# A minibinder on the exposed strand of methyltransferase H

The surface covered by the binder comprised an exposed β-strand and the neighbouring helices and loops of ribosomal RNA large subunit methyltransferase H from Thermotogota. The binder, a 66-residue miniprotein, was altered stepwise, and each mutant was compared with the best design so far, termed the reference. All structures and effects on binding were predicted computationally rather than measured.

Target sequence: MNLEIYLTGKVKTKFILEGVEQYLKWIRPYHKIKITSFPLAGSTSANRDQIKKKEGERYLKALQNEKNVVVLHERGEELSSMEFATFIKKWQNSGTRKLIFIIGGPLGFSDNVLSQNWKKLSLSRMTFTHEMALLVLLEQLYRAETINRGMIYHY

Starting binder sequence: SKKKKEKRELKKKFLEVAADVGEKRGYTVIEYVSEDDSPLELLVFIDNEKDLKKFLKEVMREFKKQ

Folding the sequences together gives this model.
Amino acid sequence: MNLEIYLTGKVKTKFILEGVEQYLKWIRPYHKIKITSFPLAGSTSANRDQIKKKEGERYLKALQNEKNVVVLHERGEELSSMEFATFIKKWQNSGTRKLIFIIGGPLGFSDNVLSQNWKKLSLSRMTFTHEMALLVLLEQLYRAETINRGMIYHY
Amino acid sequence: SKKKKEKRELKKKFLEVAADVGEKRGYTVIEYVSEDDSPLELLVFIDNEKDLKKFLKEVMREFKKQ
Repeated sequence: MNLEIYLTGKVKTKFILEGVEQYLKWIRPYHKIKITSFPLAGSTSANRDQIKKKEGERYLKALQNEKNVVVLHERGEELSSMEFATFIKKWQNSGTRKLIFIIGGPLGFSDNVLSQNWKKLSLSRMTFTHEMALLVLLEQLYRAETINRGMIYHY
Repeated sequence: SKKKKEKRELKKKFLEVAADVGEKRGYTVIEYVSEDDSPLELLVFIDNEKDLKKFLKEVMREFKKQ
């Protein structure tokens, strides 16, 4: 199953890039992952709702006609690592060729993104930067794979 | 200017080719894109010189076909 991750904001912090590279290397035998970063829509004069709407429109345009989209959202369904592994396995067993994750900008998602018939998950109630959210998602994707294959990583 | 537009179009084509080659060869690629989804920056994770040389050679070969 191919994985795609879309996020708002660049991935540039050194320790994040090192961690991202490590987990991508570990996931590579199991999943091909593509990561796309969109620019922030914020300017010094833009209001919060306009920024959210513009950033949301980027996801809607990029993902038009995509059904297998997971929105990482604080008010989404909360999952343990075991439940997340089950969730990933369910998609893989359904014959899904591509599963897409989206991570919003610092202001969150617009209503037009949240109104889509896309799955909403919460990996944590805590707030993370886009770079940390990416790193955590990749770590949990690797962890899910180790759980599903009975590997020693998740205790 | 026309020269700046041509330079941006050349960069876009090159980065698109580089991303496709990286994906084909099984490297992880991170794209930072413009509002029209054209690539502005590309990160390709390659961990040895031999693979880097093969990647660059293939990118140039595919880019010349454009």

In the starting model, the binder's first strand paired with the target's strand, with backbone hydrogen bonds joining binder Val29, Glu31 and Val33 to target Ile35 and Ser37. Several salt bridges flanked this pairing.

## The charged rim

The replacement E41Y removed a glutamate on the binder's second strand that had formed a salt bridge with target Lys10. Its predicted effect on binding was unfavorable, and the starting design remained the reference. The mutant could not be placed reliably on the target, so loss of the charge pair was a plausible but unconfirmed cause.

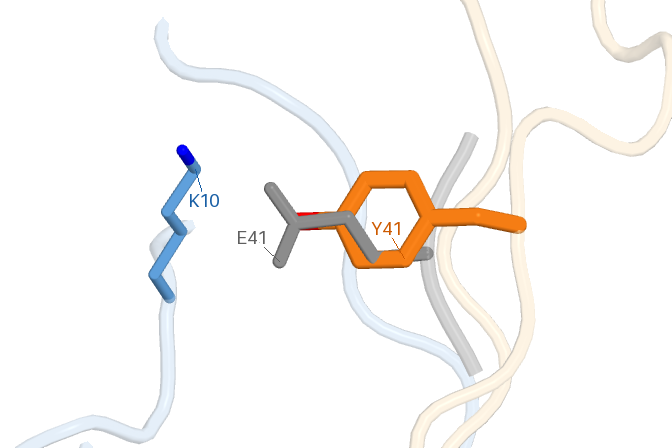
The E41Y site beside target Lys10, with the old side chain in gray, the new one in orange and the target in blue. Dashes in these pictures mark polar contacts in a single prediction; the text goes by what most predictions agree on, which may be fewer bonds.

A double mutant combined E41Y with S34W, at a binder loop serine whose backbone had hydrogen-bonded to target Arg58. The computed outcome was a loss of binding, and the pair was discarded. The modelled arrangement was again uncertain. Because E41Y was unfavorable alone, no separate effect could be assigned to the tryptophan.

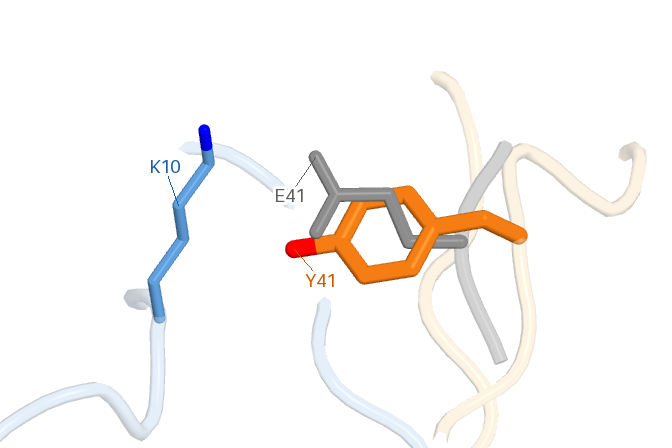
The E41Y replacement in the double mutant, with target Lys10.

F45N put a small amide in place of a binder loop phenylalanine that had rested against target Glu21. The binder was predicted to engage the target about as before, and Phe45 was retained. No dependable geometry emerged to explain why losing the ring was tolerated.

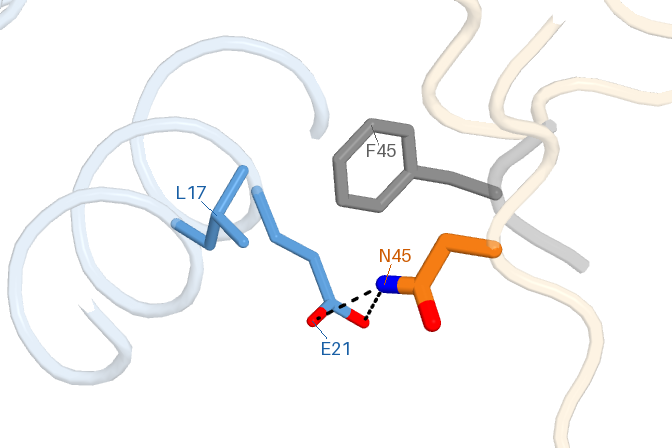
F45N, shown with target Leu17 and Glu21.

E35D shortened a binder loop residue that had formed a salt bridge with target Lys54. Mutant and reference were expected to bind about equally, so the reference stood. Asp35 paired with both Lys54 and Arg58 of the target, but binder Ser34 lost its hydrogen bond to Arg58, and binder Asp47 its salt bridge to target Lys25. These changes may have cancelled out.

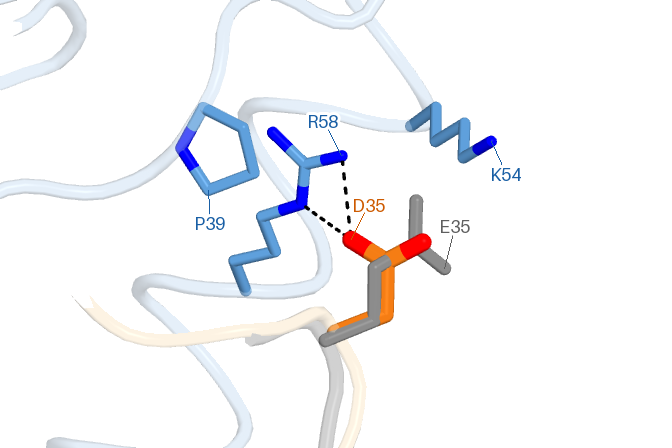
E35D among target Pro39, Lys54 and Arg58.

E23R reversed a charge on the binder's first helix, where glutamate had paired with target Lys34. Under this replacement, predicted binding was essentially unaffected, and Glu23 stayed. Although the mutant's placement was uncertain, the result suggested that this salt bridge contributed little, as is common for charge pairs exposed to water.

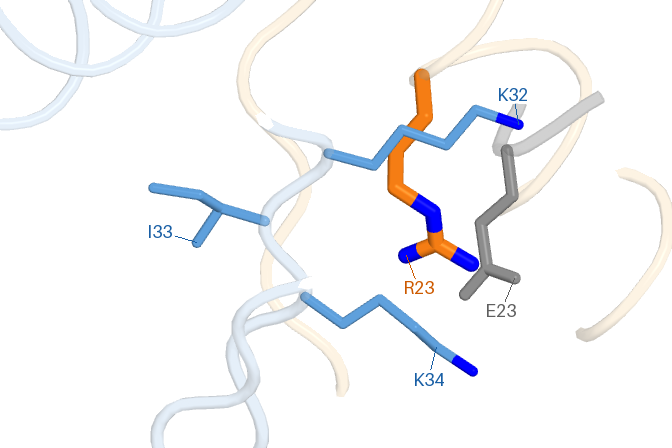
E23R near target Lys32, Ile33 and Lys34.

## The paired strand and the loop leading into it

I30M exchanged a branched side chain on the binder's first strand, in contact with target Ile35, for a longer, flexible one. The predicted effect on binding was favorable, and the mutant became the reference. Met30 kept the Ile35 contact and also reached target Val11, probably filling this hydrophobic patch more completely. Elsewhere, binder Thr28 gained contact with target Ile33, while binder Asp47 lost its bridge to target Lys25.

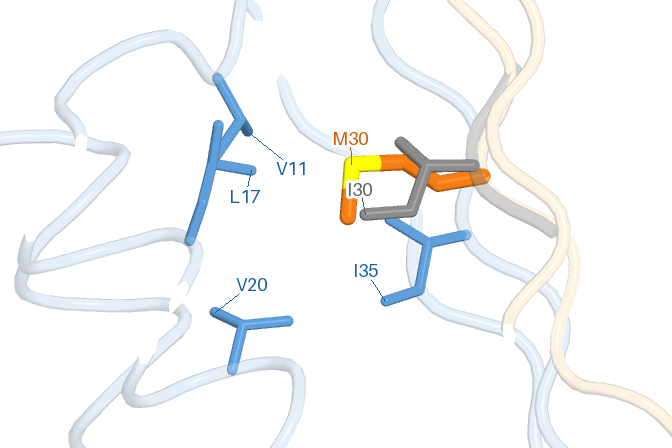
I30M with target Val11, Leu17, Val20 and Ile35.

G26A added a methyl group in the binder loop preceding the strand, where glycine had only grazed target Arg28 and Lys32. The computed outcome was a large loss of binding, and glycine was kept. No trustworthy model of the complex was obtained. The loop may require a backbone conformation readily available only to glycine, or may leave no room for a side chain.

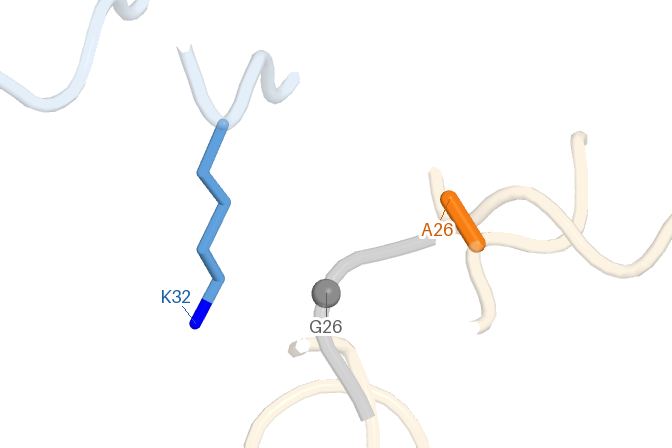
G26A superimposed on the pose of the earlier design, with target Lys32.

V29I enlarged a binder strand residue whose backbone had hydrogen-bonded to target Ile35. With this replacement, the binder was predicted to bind more readily, and it was carried forward. Ile29 retained that bond, added a backbone bond to target Ile33 and lay against target Lys34. Binder Glu31 also gained a salt bridge to Lys34 and a hydrogen bond to target Thr36, and binder Thr28 met target Arg28. The larger side chain apparently helped extend the strand pairing.

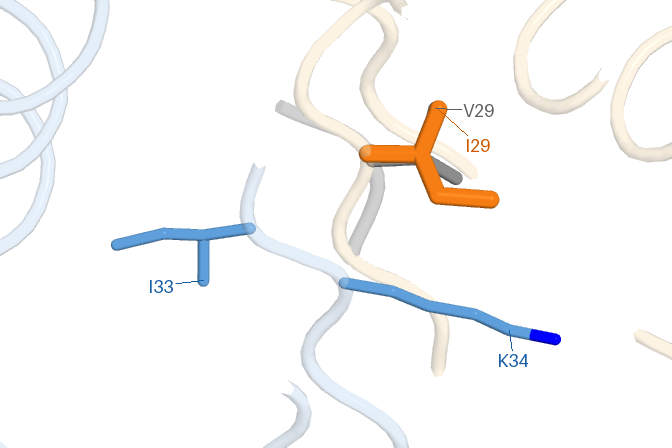
V29I alongside target Ile33 and Lys34.

E31D shortened the binder glutamate that bridged to target Lys34, contacted Thr36 and made backbone bonds with Ile35 and Ser37. Against the reference, the mutant was predicted to bind far more weakly, and it was set aside. Asp31 kept the backbone bonds and the Thr36 contacts but lost the salt bridge. Among other losses, binder Ile29 no longer bonded to target Ile33. Aspartate has a short reach and is poorly suited to β-strands, so it may have loosened the pairing beyond its own position.

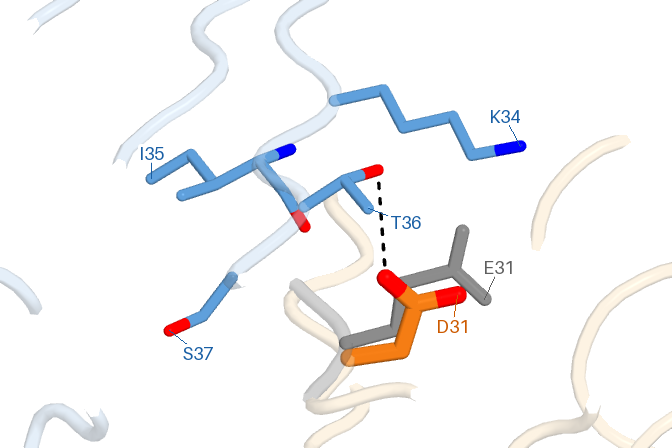
E31D opposite target Lys34, Ile35, Thr36 and Ser37.

Y27F removed the hydroxyl from a binder loop tyrosine that had made only marginal contact with target Lys32. Under Y27F, modelled binding was better, and this mutant became the reference. Phe27 was just as marginally engaged, so the contacts did not explain the gain. An effect on the loop's own conformation was one possibility.

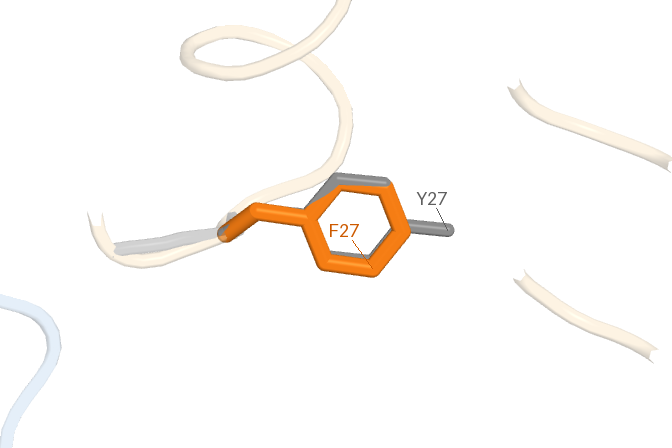
The Y27F site, with no target residue near enough to be drawn.

## The supporting helix and the middle of the strand

K7E reversed a charge on the binder's first helix, at a position with no persistent target contact. Its computed effect on binding was negligible, and it was not adopted. Glu7 likewise stayed out of the interface, which probably accounted for the result.

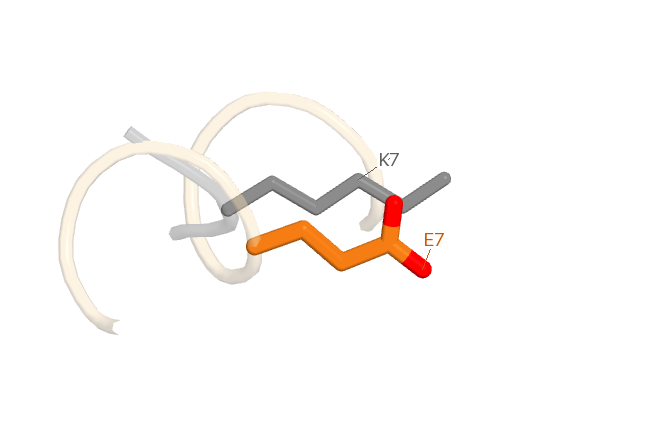
The K7E site, with no target residue in drawing range.

E31F placed an aromatic ring in the middle of the binder's strand, where glutamate had engaged target Lys34 and Thr36. The predicted outcome was a large loss of binding, leaving the reference unchanged. Phe31 touched both residues and preserved the backbone bonds, but formed neither the salt bridge nor the hydrogen bond to Thr36. A rigid, nonpolar ring seemed a poor match for this polar face of the strand.

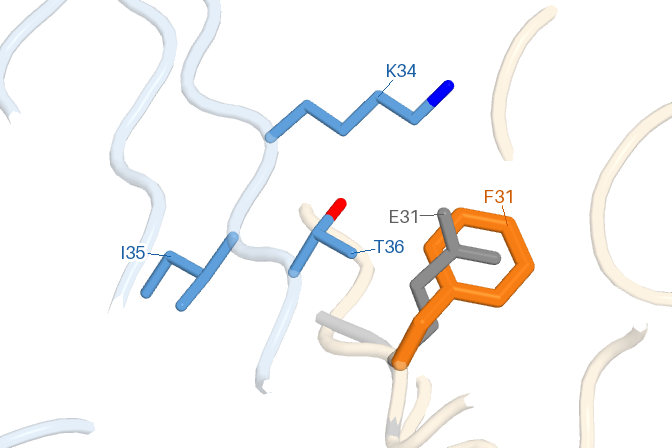
E31F across from target Lys34, Ile35 and Thr36.

E31K replaced the same binder glutamate, the partner of target Lys34, with a positive residue. The binder was expected to bind about as readily as before, and Glu31 was retained. Lys31 kept the backbone bonds and leaned on target Thr36, while binder Asp37 gained a possibly compensating salt bridge to target Lys61. Negative charge was therefore apparently dispensable. Taken together, the three replacements here pointed to a preference for a long, flexible side chain with a polar tip.

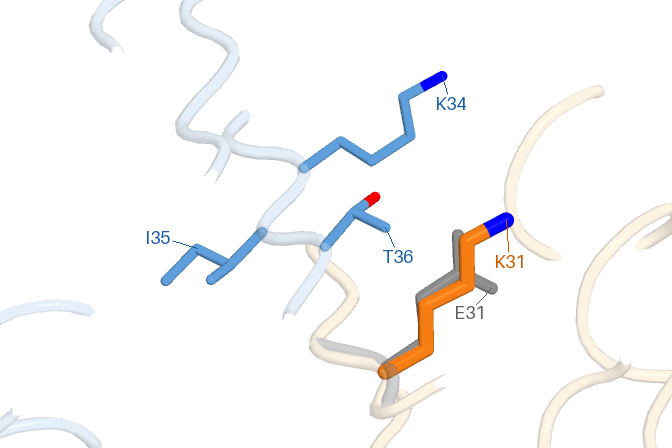
E31K with target Lys34, Ile35 and Thr36.

## The target helix and the ends of the strand

T28S and F45Y were introduced together in two binder loops. Thr28 had touched target Leu24, Arg28 and Ile33 and hydrogen-bonded to the Ile33 backbone, while Phe45 had lain against target Glu21, Leu24 and Arg28. The double mutant was predicted to bind more tightly than the reference and succeeded it. Both new residues gave up Arg28 but kept their other partners. Arg28 instead met binder Phe27 and formed a salt bridge with binder Asp51, although binder Glu31 and Glu35 each lost a hydrogen bond. Reorganization around the arginine may have produced the gain, but neither replacement could be credited alone.

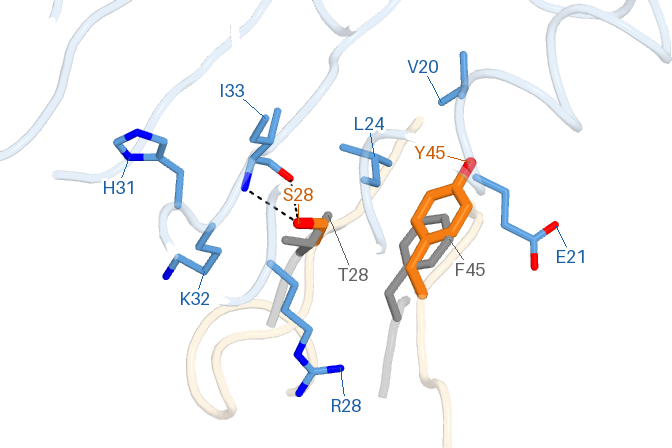
T28S and F45Y with nearby target residues, including Glu21, Leu24, Arg28 and Ile33.

V33P altered the end of the binder's first strand, where valine had contacted target Thr36 and Phe38 and shared a backbone hydrogen bond with Ser37. Under V33P, computed binding was far worse, and valine was kept. Pro33 preserved both side-chain contacts but not the backbone bond, and binder Tyr32 shifted from target Pro39 to a hydrogen bond with Val11. Proline lacks an amide hydrogen, so it most likely frayed this end of the pairing.

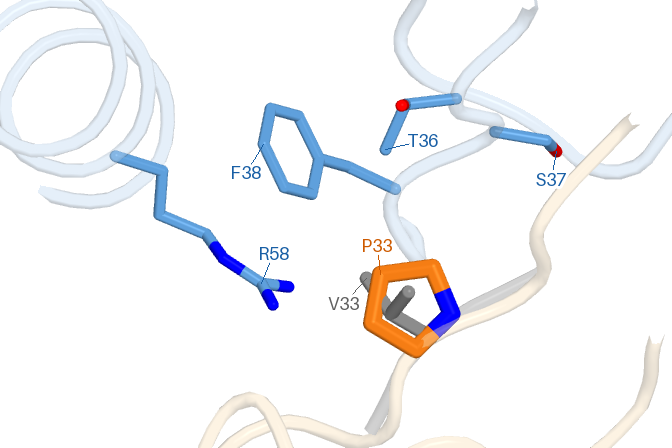
V33P with target Thr36, Ser37, Phe38 and Arg58.

Y32D substituted a small acid for the binder strand tyrosine that had covered target Lys10, Ser37 and Pro39. The predicted effect on binding was unfavorable, and the mutant was dropped. Asp32 only brushed Lys10 and Ser37 and formed no salt bridge, suggesting that this patch rewarded a broad contact surface more than a complementary charge.

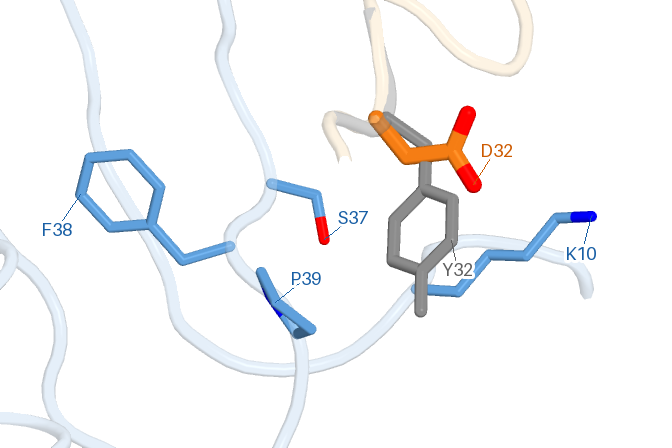
Y32D beside target Lys10, Ser37, Phe38 and Pro39.

F27S removed the binder loop ring that had come to rest on target Arg28. The modelled outcome was a large loss of binding, and Phe27 stayed. Ser27 scarcely reached target Arg28 or Lys32, and the bridge from binder Asp51 to Arg28 disappeared. New bonds between binder Glu35 and target Arg58 evidently did not compensate. The ring may have supported the loop as well as positioning the arginine.

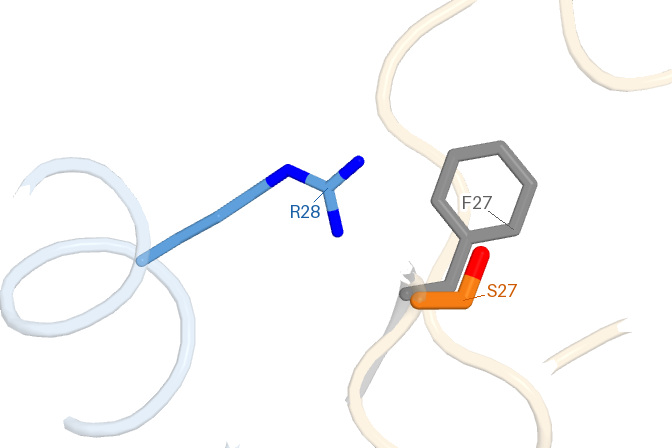
F27S next to target Arg28.

I29M replaced the binder isoleucine that had lain against target Lys34 and made backbone bonds with Ile33 and Ile35. The binder was predicted to bind much as before, so the reference was unchanged. Met29 kept both bonds but lost the Lys34 contact, implying that the extended pairing mattered more. Binder Phe27 also lost contact with target Arg28, a hint that the ring's value lay partly within the binder.

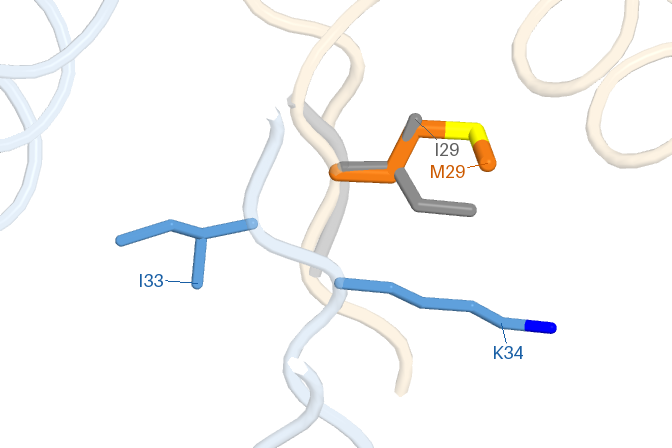
I29M with target Ile33 and Lys34.

Y32F deleted the hydroxyl of the binder tyrosine lying over target Lys10, Ser37 and Pro39. Mutant and reference were computed to bind about equally, and tyrosine was retained. Phe32 made the same contacts, indicating that the ring probably supplied most of this position's contribution.

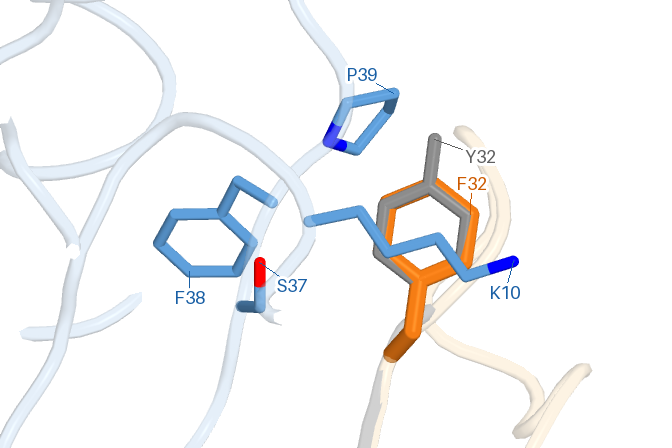
Y32F with target Lys10, Ser37, Phe38 and Pro39.

## The interface as a whole

The best design carried Y27F, T28S, V29I, I30M and F45Y. It was predicted to bind far better than the starting design, and its interface was modelled with confidence.

Final binder sequence: SKKKKEKRELKKKFLEVAADVGEKRGFSIMEYVSEDDSPLELLVYIDNEKDLKKFLKEVMREFKKQ

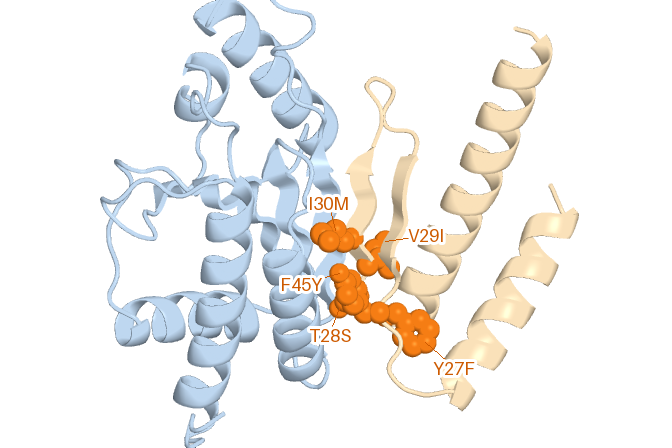
The whole final complex, with the target in pale blue, the binder in pale orange and the side chains that differ from the start as orange spheres.

The predictions favored an uninterrupted binder strand at positions 29 to 33, paired with the target backbone from Ile33 to Ser37. Along it, they preferred isoleucine or methionine at 29, methionine at 30 reaching target Val11 and Ile35, a long polar residue of either charge at 31, an aromatic ring at 32, and a residue such as valine that preserved the backbone bond at 33. Around the strand, they favored binder Gly26, Phe27 and the combination of Ser28 with Tyr45, together with Glu41 opposite target Lys10.

The replacements to avoid, by the same predictions, were alanine at 26, serine at 27, aspartate or phenylalanine at 31 and proline at 33, followed by aspartate at 32 and tyrosine at 41. Reversing the charge at binder position 7 or 23, or shortening the acid at 35, offered no expected advantage.